The binder covers a largely helical surface of the transcriptional regulator DegU, where a nonpolar patch adjoins a tryptophan-bearing loop and arginines dot the rim. The binder itself is a helical miniprotein of 88 residues.

Target sequence: MRPIRVLIVDDHALFAEALAARLGHEPDLVPLPVAADGRRALALAATERPHVVVLDMTLGAESGLDVLDRLRDRHPGVRVVVLTAADDLDAMVQAVRRGAVGWLSKTAGADLVARVVRAAAGQGGWIPPEVLGEVLRRLTAAGAAGTGGGTRPLAGLTPRELEVLQCMVDGLDRAGIADRLGLSANTVRTHTQNLLAKLGAHRAVEAITIAMRAGMRPTARG

Starting binder sequence: MSSLEKYINELEEEDKNPEHKELYEKARKFIRKYFPEEDDGFPKKSPGFKEEYAELYEEAVKAAESGNVPVEELAIMLRILFLLYGNQ

The predicted pose of the binder on its target:
């Protein structure tokens, strides 16, 4: 099987090196050189092509959320798992909105970290089960006070972007969208990135929420 | 009771339409089957997960056509859950 290339981003060098060494004991994981900041992380993402980035939310003066955004924008195929000392539900919700697929405490055992890295590489994710329902509640809640009483209109999307968004609401994954629309996977990725930018959404979760609140409903395919 | 079940219960308590009781029960059964509390937080791998999800999601969306807010939130919650866990 293809080994999973893992980039750890954490400004605590001893922790990051110890985690990399421990993950290196797993036969299917290949830890890459660690990064202490976002600039290094983006440089290594470009040259080492990680499948999964394990990202600390606190990188000195730099926000891990900003690094997450830049990774998504420049390397959209990379899956991001947050590993942090912070116990902050608001940060967890923000990270998921921005495209993180996993969230782990630094107190988590290395076995769980390895398993979440594997899930992320396999197009899955992991949120602590004890808070998963509350995270989903915050992601889905209608009429959240800070929304200003309006949803972003869909009027700025091209017809193709609307079709991709409709497929996302219909429950299709990227391969299913490509198949239904007769497009390549790369073309679907491009349309997805463009519609996300136009909606002000960081990831599919936000785009689907915006679309459904704007009145878009799954189509009856028969 | 899992945190997912607690959220579904809250949605049902907010829903004034008694015709949706069966939908919430199906949602809870789906959660109990695929997201049991005794696990490490990973859904059970099962060949039927995608099919059962799709049926439940379509049912929730159909019920939401009337503009019922709790069922709309259920549908969105199910879609997000699939984004996180549906690929494996």
């Amino acid at each position: 099987m293809r080994p999973i290339r893992v980039l750890i981003v954490d400004d605590h060098a001893l922790f990051a090196e110890a985690l990399a060494a421990r993950l290196g004991h797993e036969p299917d994981l290949v830890p890459l050189p660690v990064a202490a900041d976002g600039r290094r992380a983006l440089a290594l993402a470009a040259t080492e092509r990680p499948h999964v980035v394990v990202l600390d939310m606190t990188l000195g003066a730099e926000s891990g959320l900003d690094v997450l955004d830049r990774l998504r924008d420049r390397h959209p195929g990379v899956r991001v798992v947050v590993l942090t000392a912070a116990d902050d539900l608001d940060a967890m919700v923000q990270a998921v909105r921005r495209g993180a697929v996993g969230w782990l405490s630094k107190t988590a055992g290395a076995d769980l970290v390895a398993r979440v890295v594997r899930a992320a590489a396999g197009q899955g994710g992991w949120i602590p089960p004890e808070v998963l329902g509350e995270v989903l509640r915050r992601l889905t809640a209608a009429g959240a006070a800070g929304t200003g009483g309006g949803t972003r209109p869909l009027a700025g999307l091209t017809p193709r972007e609307l079709e991709v968004l409709q497929c996302m609401v219909d429950g299709l994954d990227r391969a299913g969208i490509a198949d239904r629309l007769g497009l390549s996977a790369n073309t679907v990725r491009t349309h997805t990135q463009n519609l996300l930018a136009k909606l002000g959404a960081h990831r599919a979760v936000e785009a689907i929420t915006i679309a459904m609140r704007a009145g878009m409903r799954p189509t009856a395919r028969g | 009771m899992s945190s997912l079940e607690k959220y579904i219960n809250e949605l049902e308590e907010e829903d004034k339409n008694p015709e949706h009781k069966e939908l919430y029960e199906k949602a809870r059964k789906f959660i109990r089957k695929y997201f049991p509390e005794e696990d490490d937080g990973f859904p059970k791998k099962s060949p039927g997960f995608k099919e059962e999800y799709a049926e439940l999601y379509e049912e929730a969306v159909k019920a939401a056509e009337s503009g019922n807010v709790p069922v709309e939130e259920l549908a969105i919650m199910l879609r997000i859950l699939f984004l996180l866990y549906g690929n494996q």

All structures and binding changes here come from computational assessment of predicted interfaces, not from measurement. Residues cited with numbers up to 88 are the binder's, and all higher ones are the target's.

At the start, the binder's fourth helix lays I76, M77, I80, L81 and L83 across target L136, L139, T140, V205 and M212. Its first helix meets L132 and R137, its loop around F42 covers R115 and W126, and its third helix reaches R217 and P218. Each step makes swaps in the current lead, the best design so far.

Benchmarked against the starting design, S3→I + E73→R + I80→R ranks far lower for predicted binding. Originally, S3 and E73 hydrogen-bond to the target backbone, while I80 nestles among L136, L139 and V205. The variant cannot be placed reliably, so its contacts are unknown. A charge in that greasy patch is a plausible cause, though no swap is tested alone.

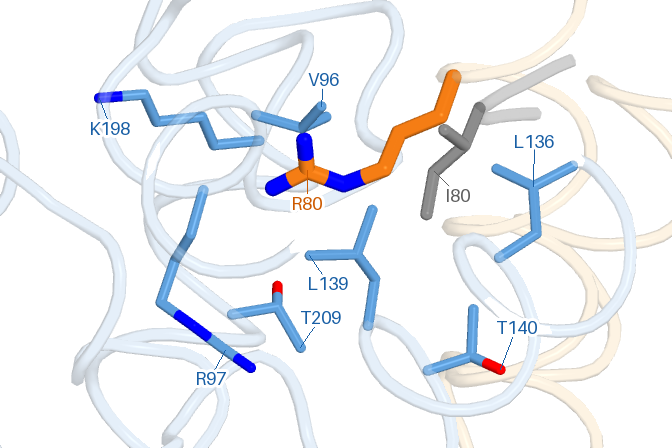
I80→R is shown near target L136, L139 and T140, with the old side chain gray, the new one orange and target residues blue. Only one of the repeated predictions is pictured each time, with dashes for its possible hydrogen bonds; the discussion ignores those that don't recur across predictions.

Introducing F42→Y + Y85→A sharply lowers predicted affinity. Y42 keeps the phenylalanine's contacts with A119 and W126 but loses R115 and V116. At the end of the fourth helix, Y85 rests against W126 and L132 and hydrogen-bonds to the I127 backbone, whereas alanine only grazes G124. Removing so much side chain probably leaves nonpolar surface uncovered.

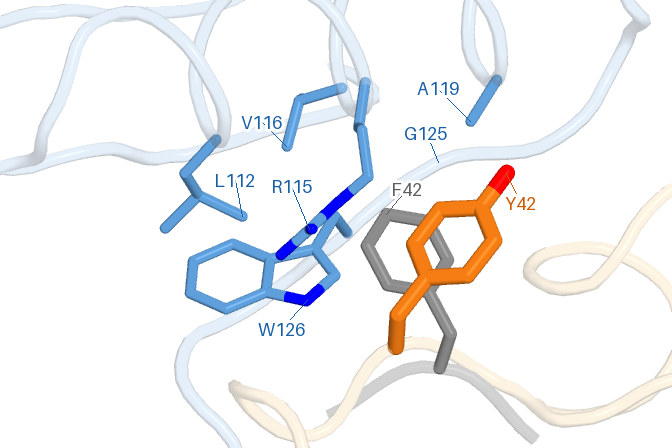
F42→Y is shown with target R115, V116, A119 and W126.

Checked in silico, E10→A + G41→M + F42→Y looks like a downgrade. M41 takes over the patch that F42 occupied, and Y42 moves to G125, W126, I127 and L132, while A10 gives up only a faint touch on R137. The binder shifts, breaking the hydrogen bonds from Y7 to T140 and from D40 to W126. The new packing seems not to repay that disruption.

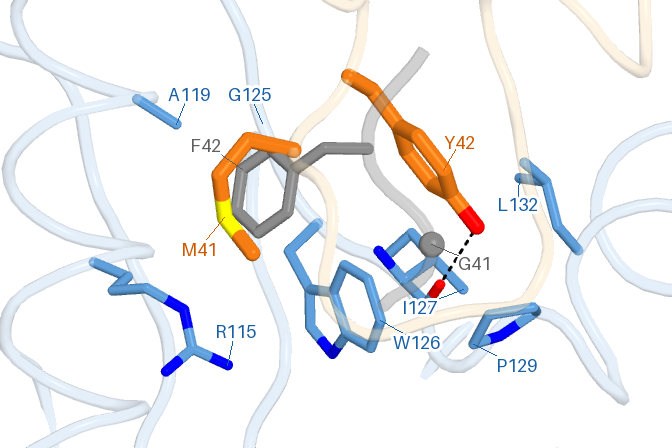
G41→M + F42→Y appears among target R115, A119, W126, I127 and L132.

The predicted effect of L4→E + F82→I + L84→I on binding is roughly neutral. E4 still leans on L132, and position 82 loses only a glancing contact with G171. I84 adds packing against V96 and retains the hydrogen bond to G125, which uses backbone atoms and so need not depend on leucine. The starting design remains the current lead.

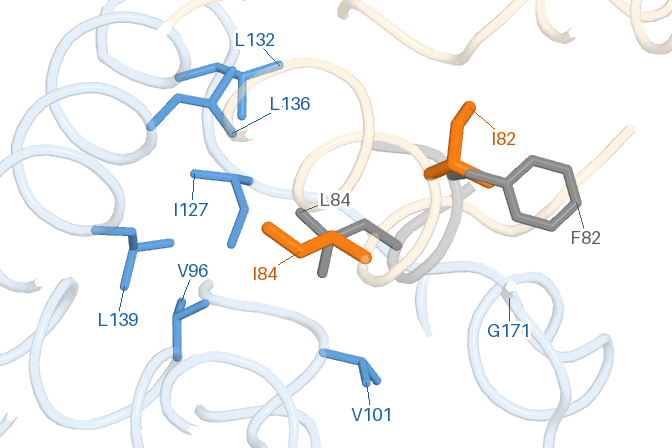
F82→I + L84→I is drawn with target V96, L132, L136 and G171.

Against the current lead, Y57→M + M77→E + R79→I ranks far lower for predicted binding. The swaps remove the groups through which Y57 and R79 hydrogen-bond to the backbone of V169 and M168, and put an acid where methionine met L136. Either change could be costly, but no dependable arrangement emerges to tell them apart.

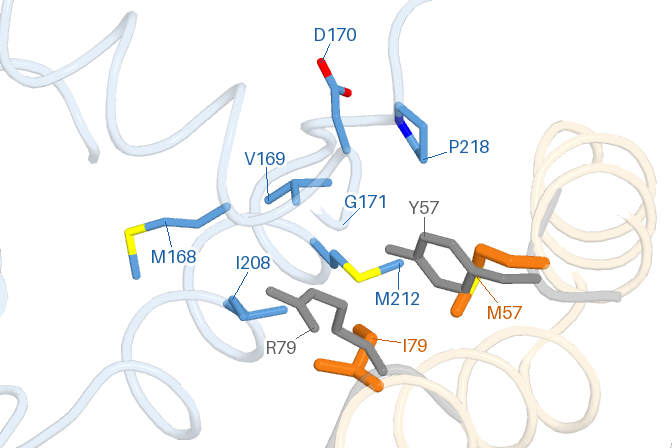
Y57→M + R79→I is laid onto the earlier design's pose beside target M168, V169, I208 and P218.

Bringing in L4→P + G41→F + V61→L greatly reduces modelled affinity. In the lead, L4 touches L132, G41 lies close to W126, and V61 meets R217 and P218. The variant's placement is too uncertain to read. Proline may disturb the first helix, and a bulky replacement for G41 may unsettle the loop, as methionine perhaps does.

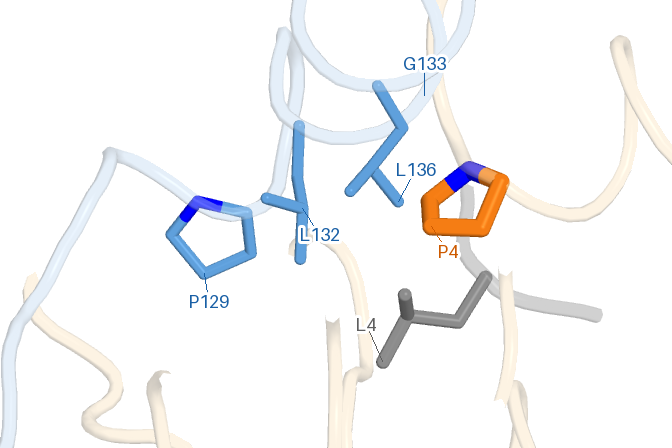
L4→P is shown beside target P129, L132, G133 and L136.

In silico, D40→E + V69→L + L81→T looks like a major downgrade. E40 keeps the backbone hydrogen bond to W126 but trades the R115 salt bridge for contact with L112. The smaller, more polar T81 scarcely reaches L136, and position 69 loses a marginal touch on A142. Thinner coverage of L136 is a reasonable suspect.

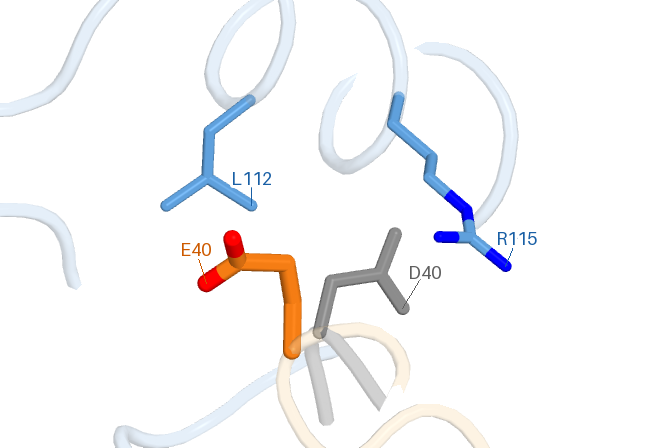
D40→E is drawn with target L112 and R115.

The computed effect of F42→Y + L83→A + Y85→L is about neutral, so the lead stands. Y42 packs only against W126, and A83 nearly lets go of V205, but L85 covers G125 and L132. Since F42→Y fares much worse alongside Y85→A, position 85 appears to need nonpolar bulk more than a hydroxyl.

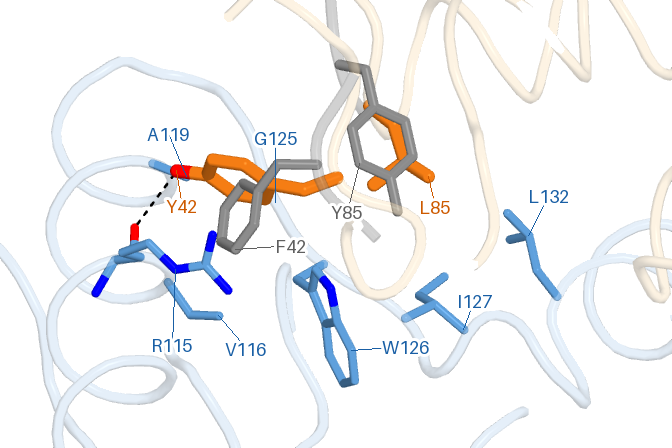
F42→Y + Y85→L appears with target R115, G125, W126 and L132.

Benchmarked against the current lead, Y57→F + E73→R + Y85→F ranks far higher for predicted binding. Both tyrosines surrender hydrogen bonds to the target backbone, and the phenylalanines lie on nonpolar surfaces: F57 on M212 and P218, F85 on G125 and L132. R73 hydrogen-bonds to the backbone of R137 and T140, despite the nearby positive charge of R213. Plain rings may be cheaper to bury, and arginine is well suited to reaching backbone carbonyls, but the credit cannot be divided. All three swaps carry forward.

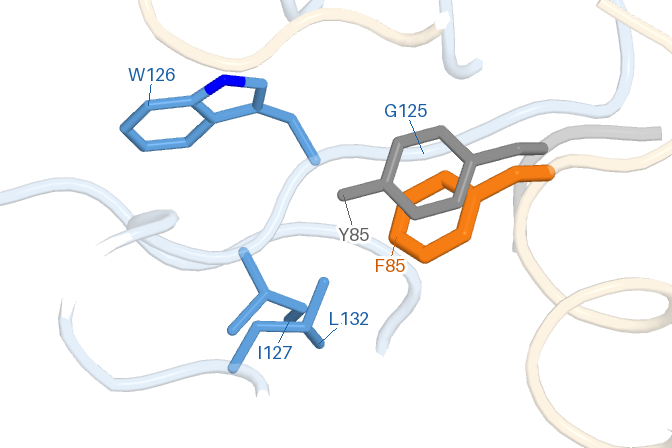
Y85→F is shown against target G125, W126, I127 and L132.

Introducing V61→S + M77→A into this lead raises its predicted affinity. Position 61, in the third helix, moves from R217 to P218, and R217 gains a hydrogen bond with the A64 backbone and a salt bridge with E72. The small serine may give the target's arginine room to settle. A77 only brushes L136 and T140, suggesting that methionine's packing is dispensable. This variant becomes the current lead.

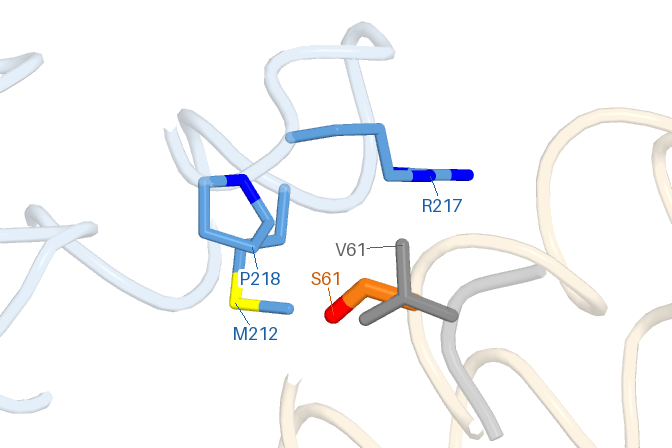
V61→S is drawn near target M212, R217 and P218.

Checked computationally, E10→Q + D40→I + A64→G looks like a large downgrade. In the lead, E10 forms a salt bridge with R137, which neutral glutamine cannot sustain. I40 packs against L112 and W126 without the aspartate residue's backbone hydrogen bond, and G64 loses the bond to R217. These polar links at the rim probably matter collectively, and glycine may also loosen its helix.

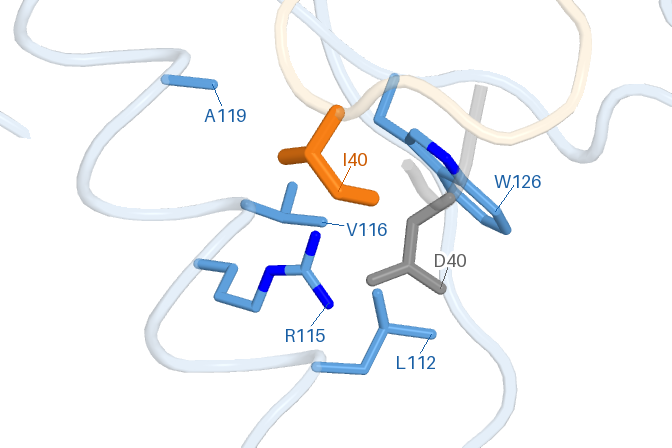
D40→I is shown near target L112, R115 and W126, with the old binder laid onto the new pose.

The predicted effect of S61→V + R73→E + F85→Y is detrimental. These swaps restore starting residues: Y85 regains its bond to I127, E73 bonds to A142 in place of R137 and T140, and V61 returns to R217. That arginine loses its links to A64 and E72, which fits the idea that valine gets in their way.

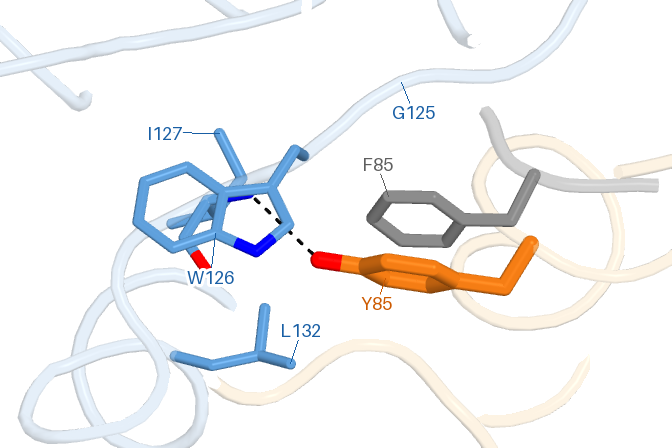
F85→Y appears beside target G125, W126, I127 and L132.

Compared with the current lead, S61→D + N68→S ranks lower for predicted binding. D61 forms a salt bridge with R217, but A64 and E72 again lose hold of that residue. Loop position 68 makes no lasting target contact in either form. The new charge pair apparently replaces existing interactions instead of adding to them.

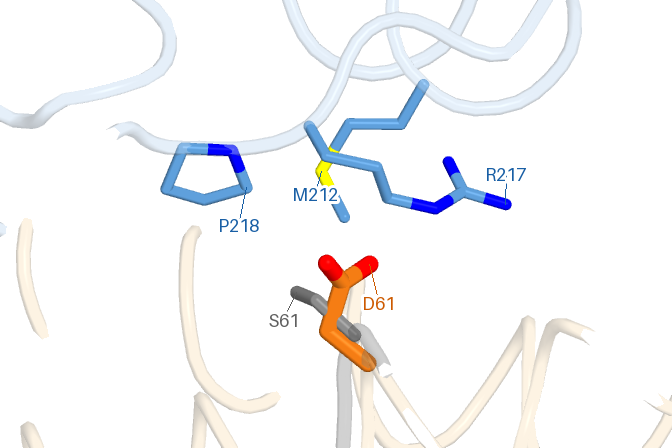
S61→D is shown with target M212, R217 and P218.

Putting D39→N + R79→Q + I80→K into the binder steeply lowers its expected affinity. N39 loses the lead's salt bridge and backbone hydrogen bond with R115, and Q79 abandons M168 and V169 as the binder shifts. K80 still touches L136 and L139 but leaves V205. As with arginine earlier, a charge at position 80 seems ill suited to its surroundings, though the other losses may contribute.

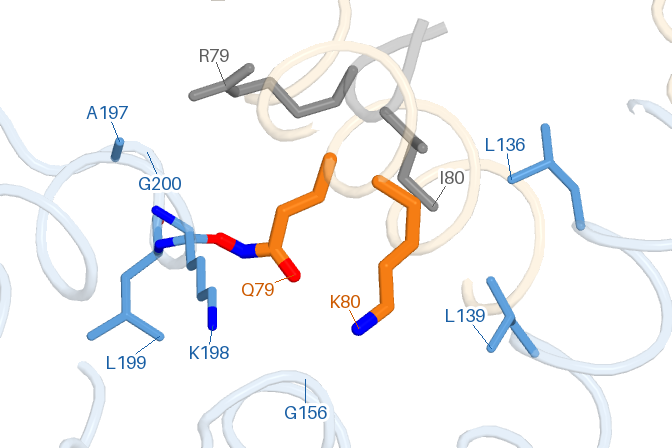
R79→Q + I80→K is drawn with target L136, L139, K198 and L199.

In silico, E37→T + E65→K looks like a downgrade. T37 loses the loop's contact with P129, while position 65 only skims R217 before and after. These small changes explain little, although lysine near an arginine may add repulsion.

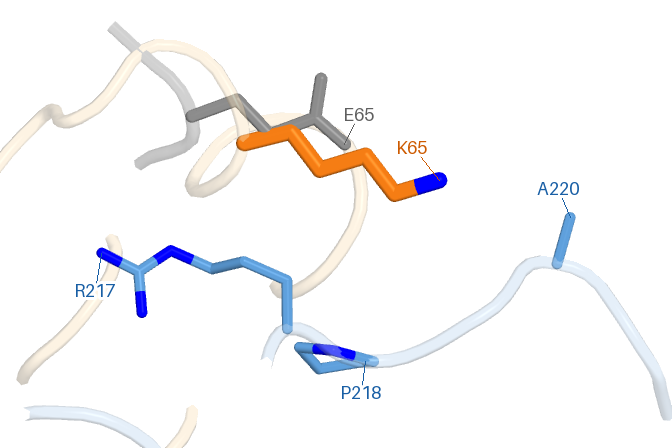
E65→K is shown near target R217, P218 and A220.

The best design overall carries Y57→F + V61→S + E73→R + M77→A + Y85→F. It ranks far above the start for predicted binding, and its interface is modelled with confidence.

Final sequence: MSSLEKYINELEEEDKNPEHKELYEKARKFIRKYFPEEDDGFPKKSPGFKEEYAELFEEASKAAESGNVPVERLAIALRILFLLFGNQ

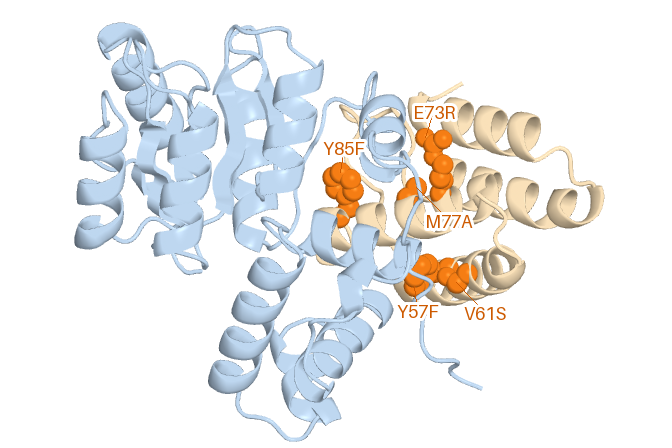
The final complex shows the target in pale blue and the binder in pale orange, with side chains that differ from the start as orange spheres.

Against this target, the predictions favor a nonpolar center, with binder L4, Y7, I76, I80 and L81 covering target L132, L136, L139, V205 and M212. They favor phenylalanines at 57 and 85 together with arginine at 73, and small residues at 61 and 77, each supported as a combination. At the rim, the favored design keeps E10, D39 and E72 opposite target R137, R115 and R217, R79 against the backbone of M168 and V169, and D40, G41 and F42 beside W126. The changes to avoid, all inferred from grouped swaps, are charges at 77 or 80, bulk at 41, proline at 4, small side chains at 81 or 85, and an acid at 61 that competes for R217.